Biochemist: The target is a nucleotidyltransferase domain-containing protein from the FCB group, possibly just one domain, and our design is a 78-residue minibinder.

Target: MAHSLDTSDAIISEAIIDQIVQKIVDQVNPLQVILFGSYARGMPNIDSDVDLFVIVESNLPRHKRSAKIRLLFSPAPCPLDILVYTPQEVESCSGVVNHIVTHVMTTGKILYERSPDRVCTSVD

Starting binder: NEWDELLKEAKKVRKRFEELLREGKLKLDEDELDELFDRMEYLYYFLKYGKPEYEDNEKLIKQLRREIEYFIKIMAEA

A model of the two together, with the target as the first chain:
Amino acid sequence: MAHSLDTSDAIISEAIIDQIVQKIVDQVNPLQVILFGSYARGMPNIDSDVDLFVIVESNLPRHKRSAKIRLLFSPAPCPLDILVYTPQEVESCSGVVNHIVTHVMTTGKILYERSPDRVCTSVD
Amino acid sequence: NEWDELLKEAKKVRKRFEELLREGKLKLDEDELDELFDRMEYLYYFLKYGKPEYEDNEKLIKQLRREIEYFIKIMAEA
Repeated sequence: MAHSLDTSDAIISEAIIDQIVQKIVDQVNPLQVILFGSYARGMPNIDSDVDLFVIVESNLPRHKRSAKIRLLFSPAPCPLDILVYTPQEVESCSGVVNHIVTHVMTTGKILYERSPDRVCTSVD
Repeated sequence: NEWDELLKEAKKVRKRFEELLREGKLKLDEDELDELFDRMEYLYYFLKYGKPEYEDNEKLIKQLRREIEYFIKIMAEA
């Protein structure tokens, strides 16, 4: 059991990403959280950000929504980049060539998706 | 190369811009702040993912550099 140091290196574990996602889910109640970028491709390096795309219903301007979510991670636990869009904004951008939304929706990995309102329980 | 240098600069500028925005230090109205937020996001992700494969992009690089410099000017006035 002798190893020199059990340090967190610059490559962020799935467990840490799951904790970040769970905090967003608990505090923001989003429709979806999508991982994109190098972590979604499975080829992160020491300089990579964790790139998250959050779909949430909101009447706030984009910069205010982003600031609120960003403040949940102040200080950030890792190099972290969070994009925040409403469903309407995602739909509006779907026809825009070369938009980041198109990139995320075609290459991203869904880490969280809100369930329907009904509760599925193990009855019986 | 020059594209990669622009990307690195845009990342630093975006980080600083978002800090000033969160601190309420940009002297602009809410509609202007939201427009600038969208422009900064577009600029950064275009540099990150949108590099044309096809040709020498000298004119495009100059346009992107001017956009970065615009943000630096706005931030300097904070």

What is the site like?

Structural biologist: It includes a helical stretch carrying R62 and H63, a hydrophobic patch of F36, L83 and I100, and the acidic D49, D51 and D81. The binder meets it mainly through its second helix. Replaced residues are always the binder's, and their contact partners the target's. All structures and outcomes here are computed: a prediction, not an assay, decides each comparison.

Biochemist: Take R to K at position 22 and E to Q at position 41. R22 rests against A67, while E41 salt-bridges R62, lies against L83 and hydrogen-bonds to Y85. Where does this design stand against the start?

Structural biologist: Behind it in predicted binding. K22 only grazes L71, and Q41 only L83. Neutral glutamine cannot form the salt bridge, a likely cost, though either replacement could contribute.

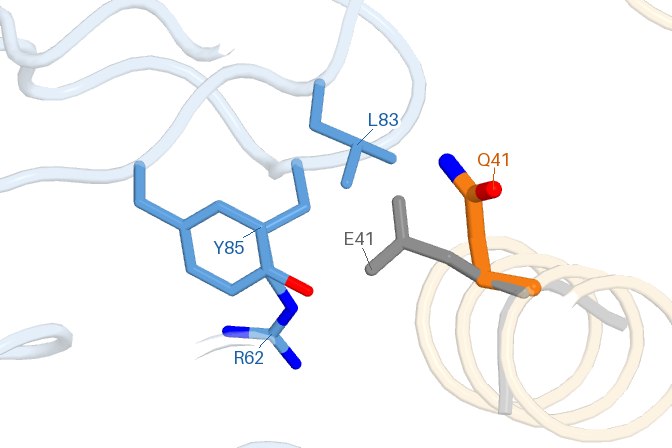
E to Q at position 41 near target R62, L83 and Y85, with old side chains gray, new ones orange and target residues blue. Here and below, any dashes link polar atoms that lie close in one sampled model; a bond that most other predictions lack is treated as absent in the text.

Biochemist: Next, K to E at position 11 and L to K at position 21. K11 pairs with D49, and L21 touches H63. Should this bind worse?

Structural biologist: Yes, far worse, by prediction. K21 hydrogen-bonds to the H63 backbone, but E11 loses its partner, and binder D34 loses its hydrogen bonds to R62 and H63. An acid facing D49 is probably unwelcome too.

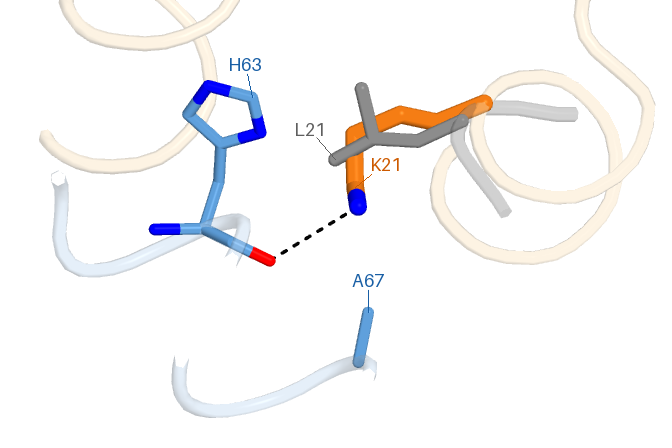
L to K at position 21, with target H63 and A67.

Biochemist: Consider R to K at position 22, D to S at 34, Y to P at 44 and K to L at 48. R22 touches A67, D34 hydrogen-bonds to R62 and H63, Y44 brushes D49 and D81, and K48 pairs with D51. How well does that bind?

Structural biologist: Probably far less well, and no reliable placement emerges. Proline may disrupt the second helix, and leucine cannot form a salt bridge, but the causes are inseparable.

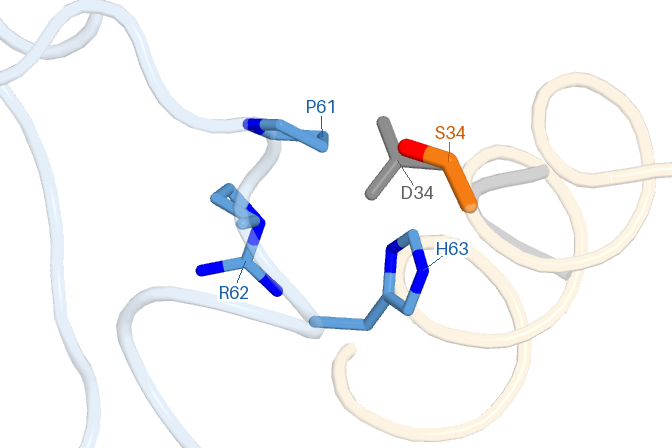
D to S at position 34, with target P61, R62 and H63.

Biochemist: Now K to N at position 11, R to Y at 14, F to N at 37 and D to E at 38. The old residues pair with D49, pair with D81, lie against R62, H63 and S66, and pair with R62, respectively. Is binding impaired?

Structural biologist: Yes, severely in the prediction, which cannot place the binder with confidence. Removing two positive charges and an aromatic ring together may be too much.

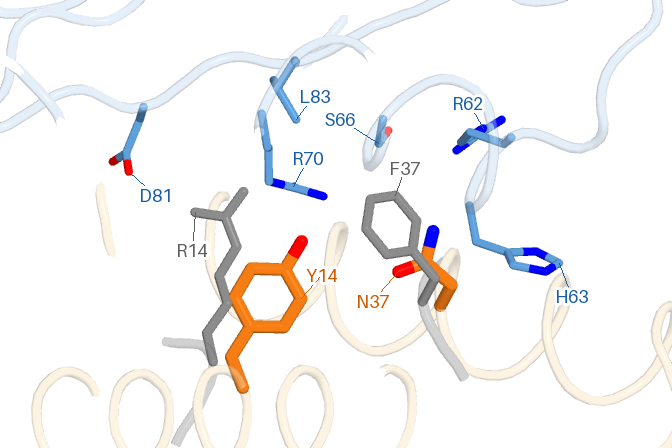
F to N at position 37 and R to Y at 14, near target R62, H63, S66 and D81.

Biochemist: With K to R at position 11, R to M at 14 and D to H at 34, we alter the salt bridges to D49 and D81 and the hydrogen bonds to R62 and H63. Do we lose affinity?

Structural biologist: Yes, predicted affinity falls, so the start remains the current lead. R11 reaches both acids and M14 neither, while H34 touches only P61. The ring probably fits poorly where aspartate bonded to the target backbone.

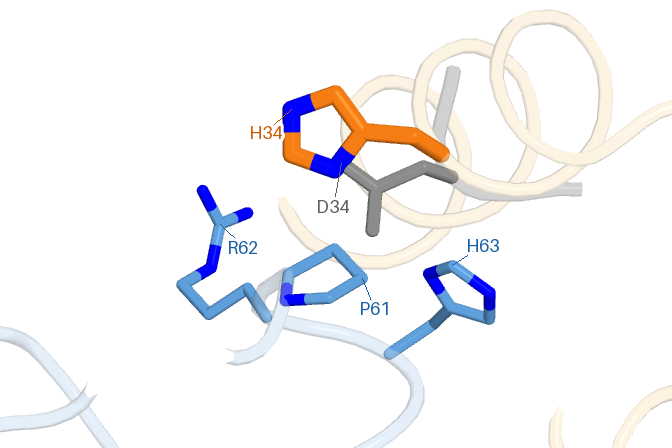
D to H at position 34, with target P61, R62 and H63.

Biochemist: Would L to K at position 33 and D to N at 34 strengthen the grip? L33 skims H63, and D34 touches P61 besides making those hydrogen bonds.

Structural biologist: Yes, predicted binding strengthens, and both enter the current lead. K33 settles against H63, but N34 only brushes P61 and H63, and binder E30 loses its salt bridge to K64. The contacts don't explain the gain.

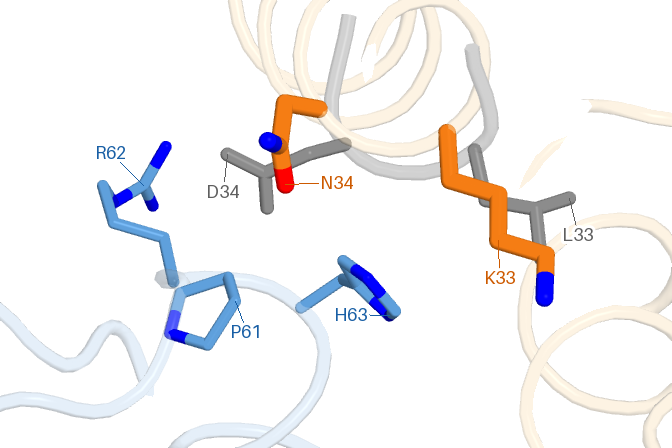
D to N at position 34 and L to K at 33, with target P61, R62 and H63.

Biochemist: Next come R to I at position 22, F to W at 37 and Y to L at 44. R22 meets A67 and L71, F37 meets R62, H63 and S66, and Y44 grazes D49 and D81. Where does this stand?

Structural biologist: Behind the current lead, as modelled. I22 and W37 keep those partners, while L44 has none. Binder E41 loses its salt bridge and binder Y45 its contacts with F36 and D81, perhaps because tryptophan's bulk shifts the helix.

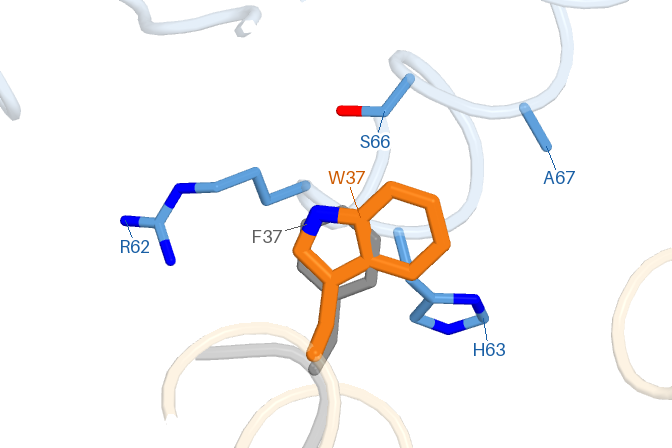
F to W at position 37, with target R62, H63 and S66.

Biochemist: Try D to I at position 38, Y to F at 45 and E to K at 53. D38 pairs with R62, Y45 covers the hydrophobic patch and hydrogen-bonds to D81, and E53 has no lasting partner. Should this bind worse?

Structural biologist: No, it should bind better, and all three join the current lead. I38 lies against R62, F45 still covers the patch, and K53 remains free. Binder N34 gains a hydrogen bond to the R62 backbone, and binder E30 regains K64. Nonpolar packing may suit these spots, though no replacement is isolated.

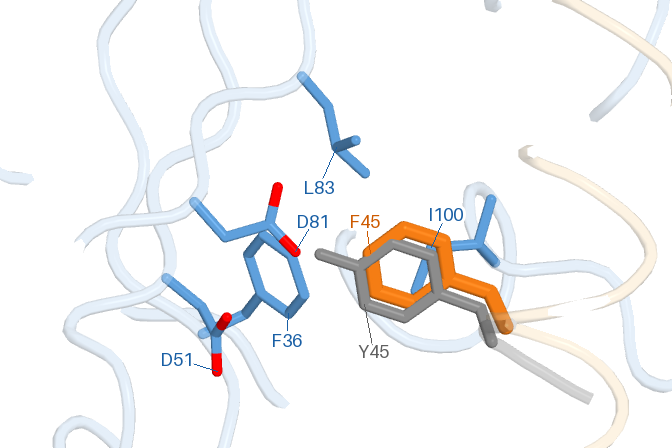
Y to F at position 45, with target F36, D81, L83 and I100.

Biochemist: I38 touches R62, and binder Y49 lies against F36, I100 and H103. After I to Y at position 38 and Y to Q at 49, how well does it bind?

Structural biologist: Probably far less well. Y38 keeps R62 and adds a hydrogen bond to H99, but Q49 hardly reaches I100 and H103. Losing the ring over that patch is a plausible cause.

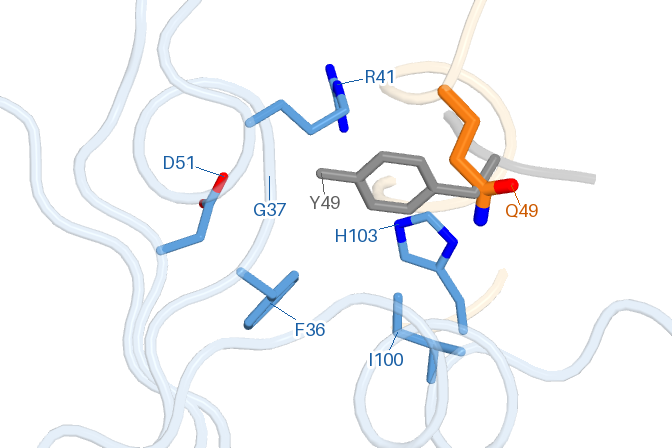
Y to Q at position 49, with target F36, I100 and H103.

Biochemist: Do E to N at position 18, F to Y at 45 and I to V at 74 impair binding? Only F45 has regular partners: F36, L83 and I100.

Structural biologist: Yes, predicted binding is badly impaired, and the binder sits differently. Y45 moves to H63, S66 and I82 and hydrogen-bonds to D81; N18 grazes R70, and V74 stays clear. Tyrosine occupied the patch in earlier designs, so its hydroxyl alone is an unconvincing explanation.

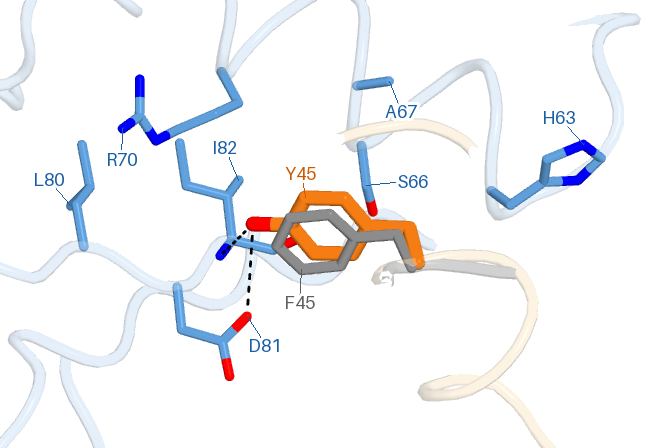
F to Y at position 45, with the old binder laid onto the new pose near target H63, S66, D81 and I82.

Biochemist: Suppose we make L to Y at position 7, R to S at 14, D to S at 29 and G to N at 50. R14 pairs with D81, G50 skims N98, and the others lack partners. Do we lose affinity?

Structural biologist: No, we gain predicted affinity, and the current lead takes all four. N50 hydrogen-bonds to the N98 backbone, Y7 brushes D49, and neither serine makes a lasting contact. Binder Y44 now hydrogen-bonds to D81, possibly compensating for the arginine.

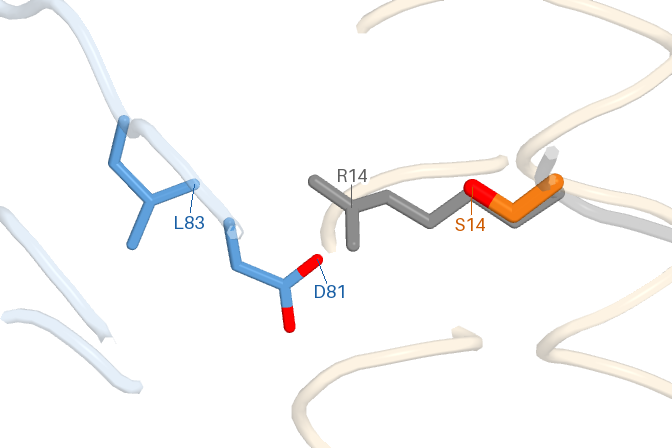
R to S at position 14, with target D81 and L83.

Biochemist: Would F to I at position 37, F to L at 45, Y to R at 49 and N to M at 50 tighten the grip? F37 lies along R62, H63 and S66, F45 and Y49 share F36 and I100, and N50 bonds to N98.

Structural biologist: No, the predicted grip weakens sharply, with no trustworthy pose. Removing three rings probably strips away much of the packing surface.

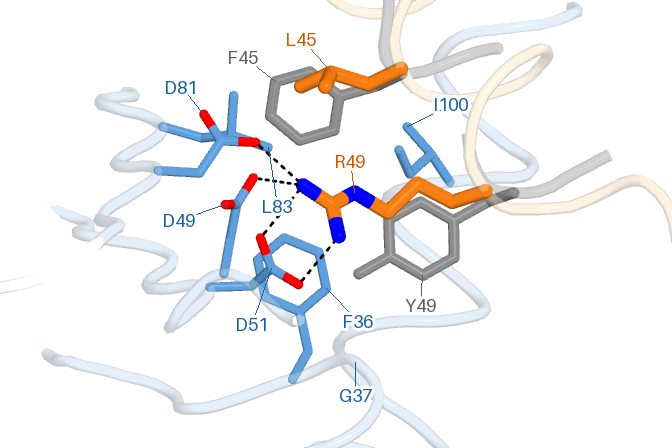
Y to R at position 49 and F to L at 45, with target F36, D51, L83 and I100.

Biochemist: Take K to E at position 33, Y to G at 42, Y to N at 44 and F to N at 45. These touch H63, H99, D81 and the hydrophobic patch, respectively. Where does this stand?

Structural biologist: Far behind in predicted binding. E33 just grazes H63, G42 and N44 lose their partners, and N45 retains only I100. Small or polar residues presumably cannot cover what the rings did.

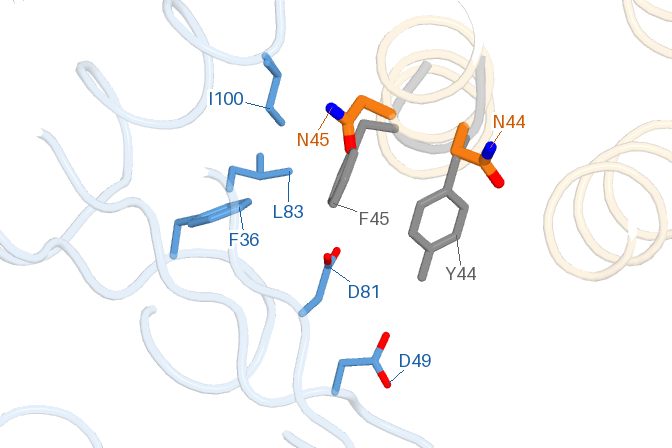
F to N at position 45 and Y to N at 44, with target F36, D81, L83 and I100.

Biochemist: What about N to H at position 34, E to F at 41 and K to L at 53? N34 bonds to R62 and H63, E41 to R62 and Y85, and K53 now to N98. Should it bind worse?

Structural biologist: Yes, it is expected to be far worse, and its position is unresolved. Three polar attachments change at once, and neither phenylalanine nor leucine has a side chain that can hydrogen-bond.

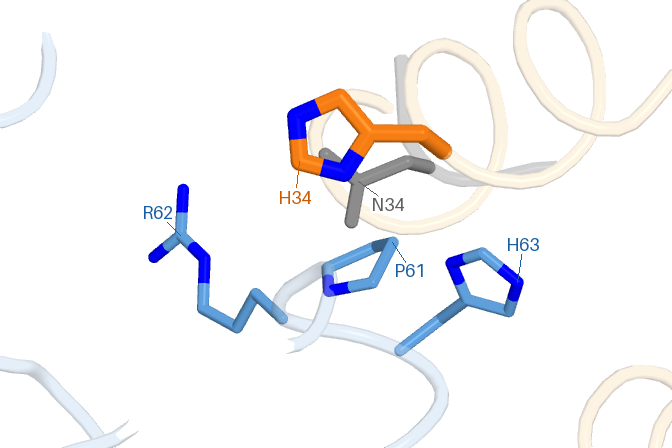
N to H at position 34, with target P61, R62 and H63.

Biochemist: E41 pairs with R62, K48 with D49, D51 and D81, and K53 bonds to N98. After E to R at position 41, K to R at 48 and K to I at 53, how well does it bind?

Structural biologist: Probably far less well. Binder R41 turns to D81 and the I82 backbone, R48 keeps only D51, and I53 skims N98. Binder Y44 loses D81. Charge reversal beside R62 likely upsets this network.

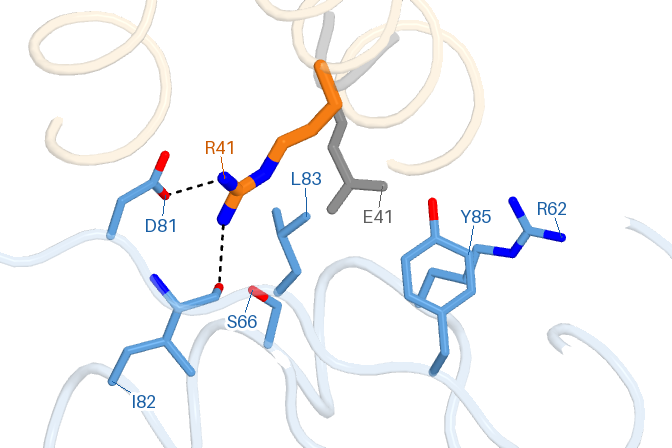
E to R at position 41, with target R62, D81, I82, L83 and Y85.

Biochemist: Do K to R at position 11 and E to G at 41 impair binding? K11 pairs with D49, and E41 engages R62, L83 and Y85.

Structural biologist: Yes, modelled binding is impaired. R11 preserves its salt bridge, whereas G41 holds nothing, and several binder contacts with N98 disappear. The missing glutamate is the likelier cause, and glycine may also loosen the helix.

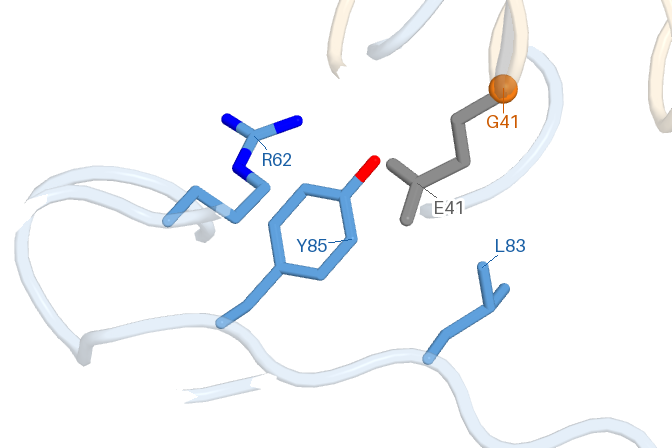
E to G at position 41, with target R62, L83 and Y85.

Biochemist: Consider F to Y at position 37, Y to F at 42, Y to H at 49 and K to R at 53. F37 meets R62, H63 and S66, Y42 meets H99, Y49 covers F36, G37, I100 and H103 and bonds to D51, and K53 bonds to N98. Do we lose affinity?

Structural biologist: Yes, computed affinity falls. Most contacts survive, and Y37 adds a hydrogen bond to S66, but H49 loses G37 and D51. Tyrosine's longer reach may matter there.

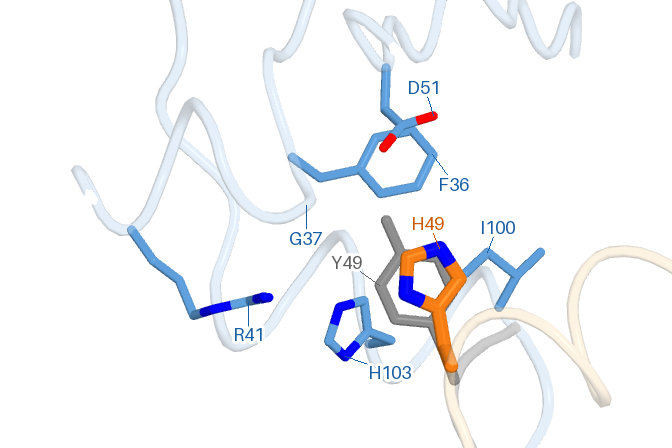
Y to H at position 49, with target F36, G37, D51, I100 and H103.

Biochemist: Would E to R at position 30, N to Q at 34, I to E at 38 and F to W at 46 strengthen the grip? E30 pairs with K64, N34 bonds to R62 and H63, I38 touches R62, and F46 touches N98.

Structural biologist: No, the predicted grip weakens. R30 loses K64, and Q34 keeps only P61. W46 retains N98 and E38 retains R62, but E38 also nears the target's E89. Charge repulsion and lost hydrogen bonds could both contribute.

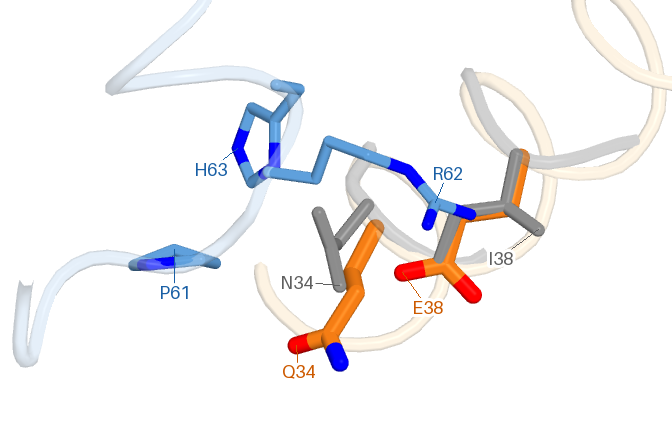
N to Q at position 34 and I to E at 38, with target P61, R62 and H63.

Biochemist: Which design is best overall?

Structural biologist: The current lead, which carries Y7, S14, S29, K33, N34, I38, F45, N50 and K53. It is predicted to bind far better than the start, with a confidently modelled interface.

Final binder: NEWDELYKEAKKVSKRFEELLREGKLKLSEDEKNELFIRMEYLYFFLKYNKPKYEDNEKLIKQLRREIEYFIKIMAEA

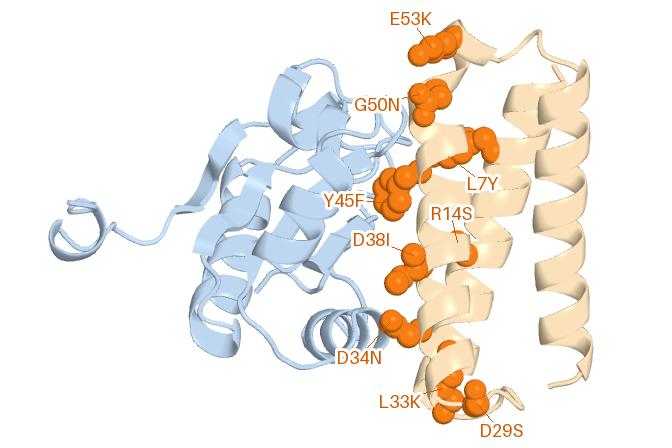
The final complex, with the target pale blue, the binder pale orange and side chains that differ from the start as orange spheres.

Biochemist: So what does this target want from a binder?

Structural biologist: The predictions favor a second helix with phenylalanine at 37 against R62, H63 and S66, and with phenylalanine at 45 and tyrosine at 49 over the hydrophobic patch. They favor glutamate at 41 for R62 and Y85, compact asparagine at 34 for the R62 and H63 backbone, and isoleucine at 38 beside R62. Around that core, lysines at 11 and 48 and tyrosine at 44 meet the target's acids, glutamate at 30 meets K64, and polar residues at 50 and 53 reach N98.

Since replacements came in groups, each preference is an inference. The predictions argue against removing the central rings, neutralizing or reversing the charge at 41, enlarging 34 or 37, and putting proline or glycine in the binding helix.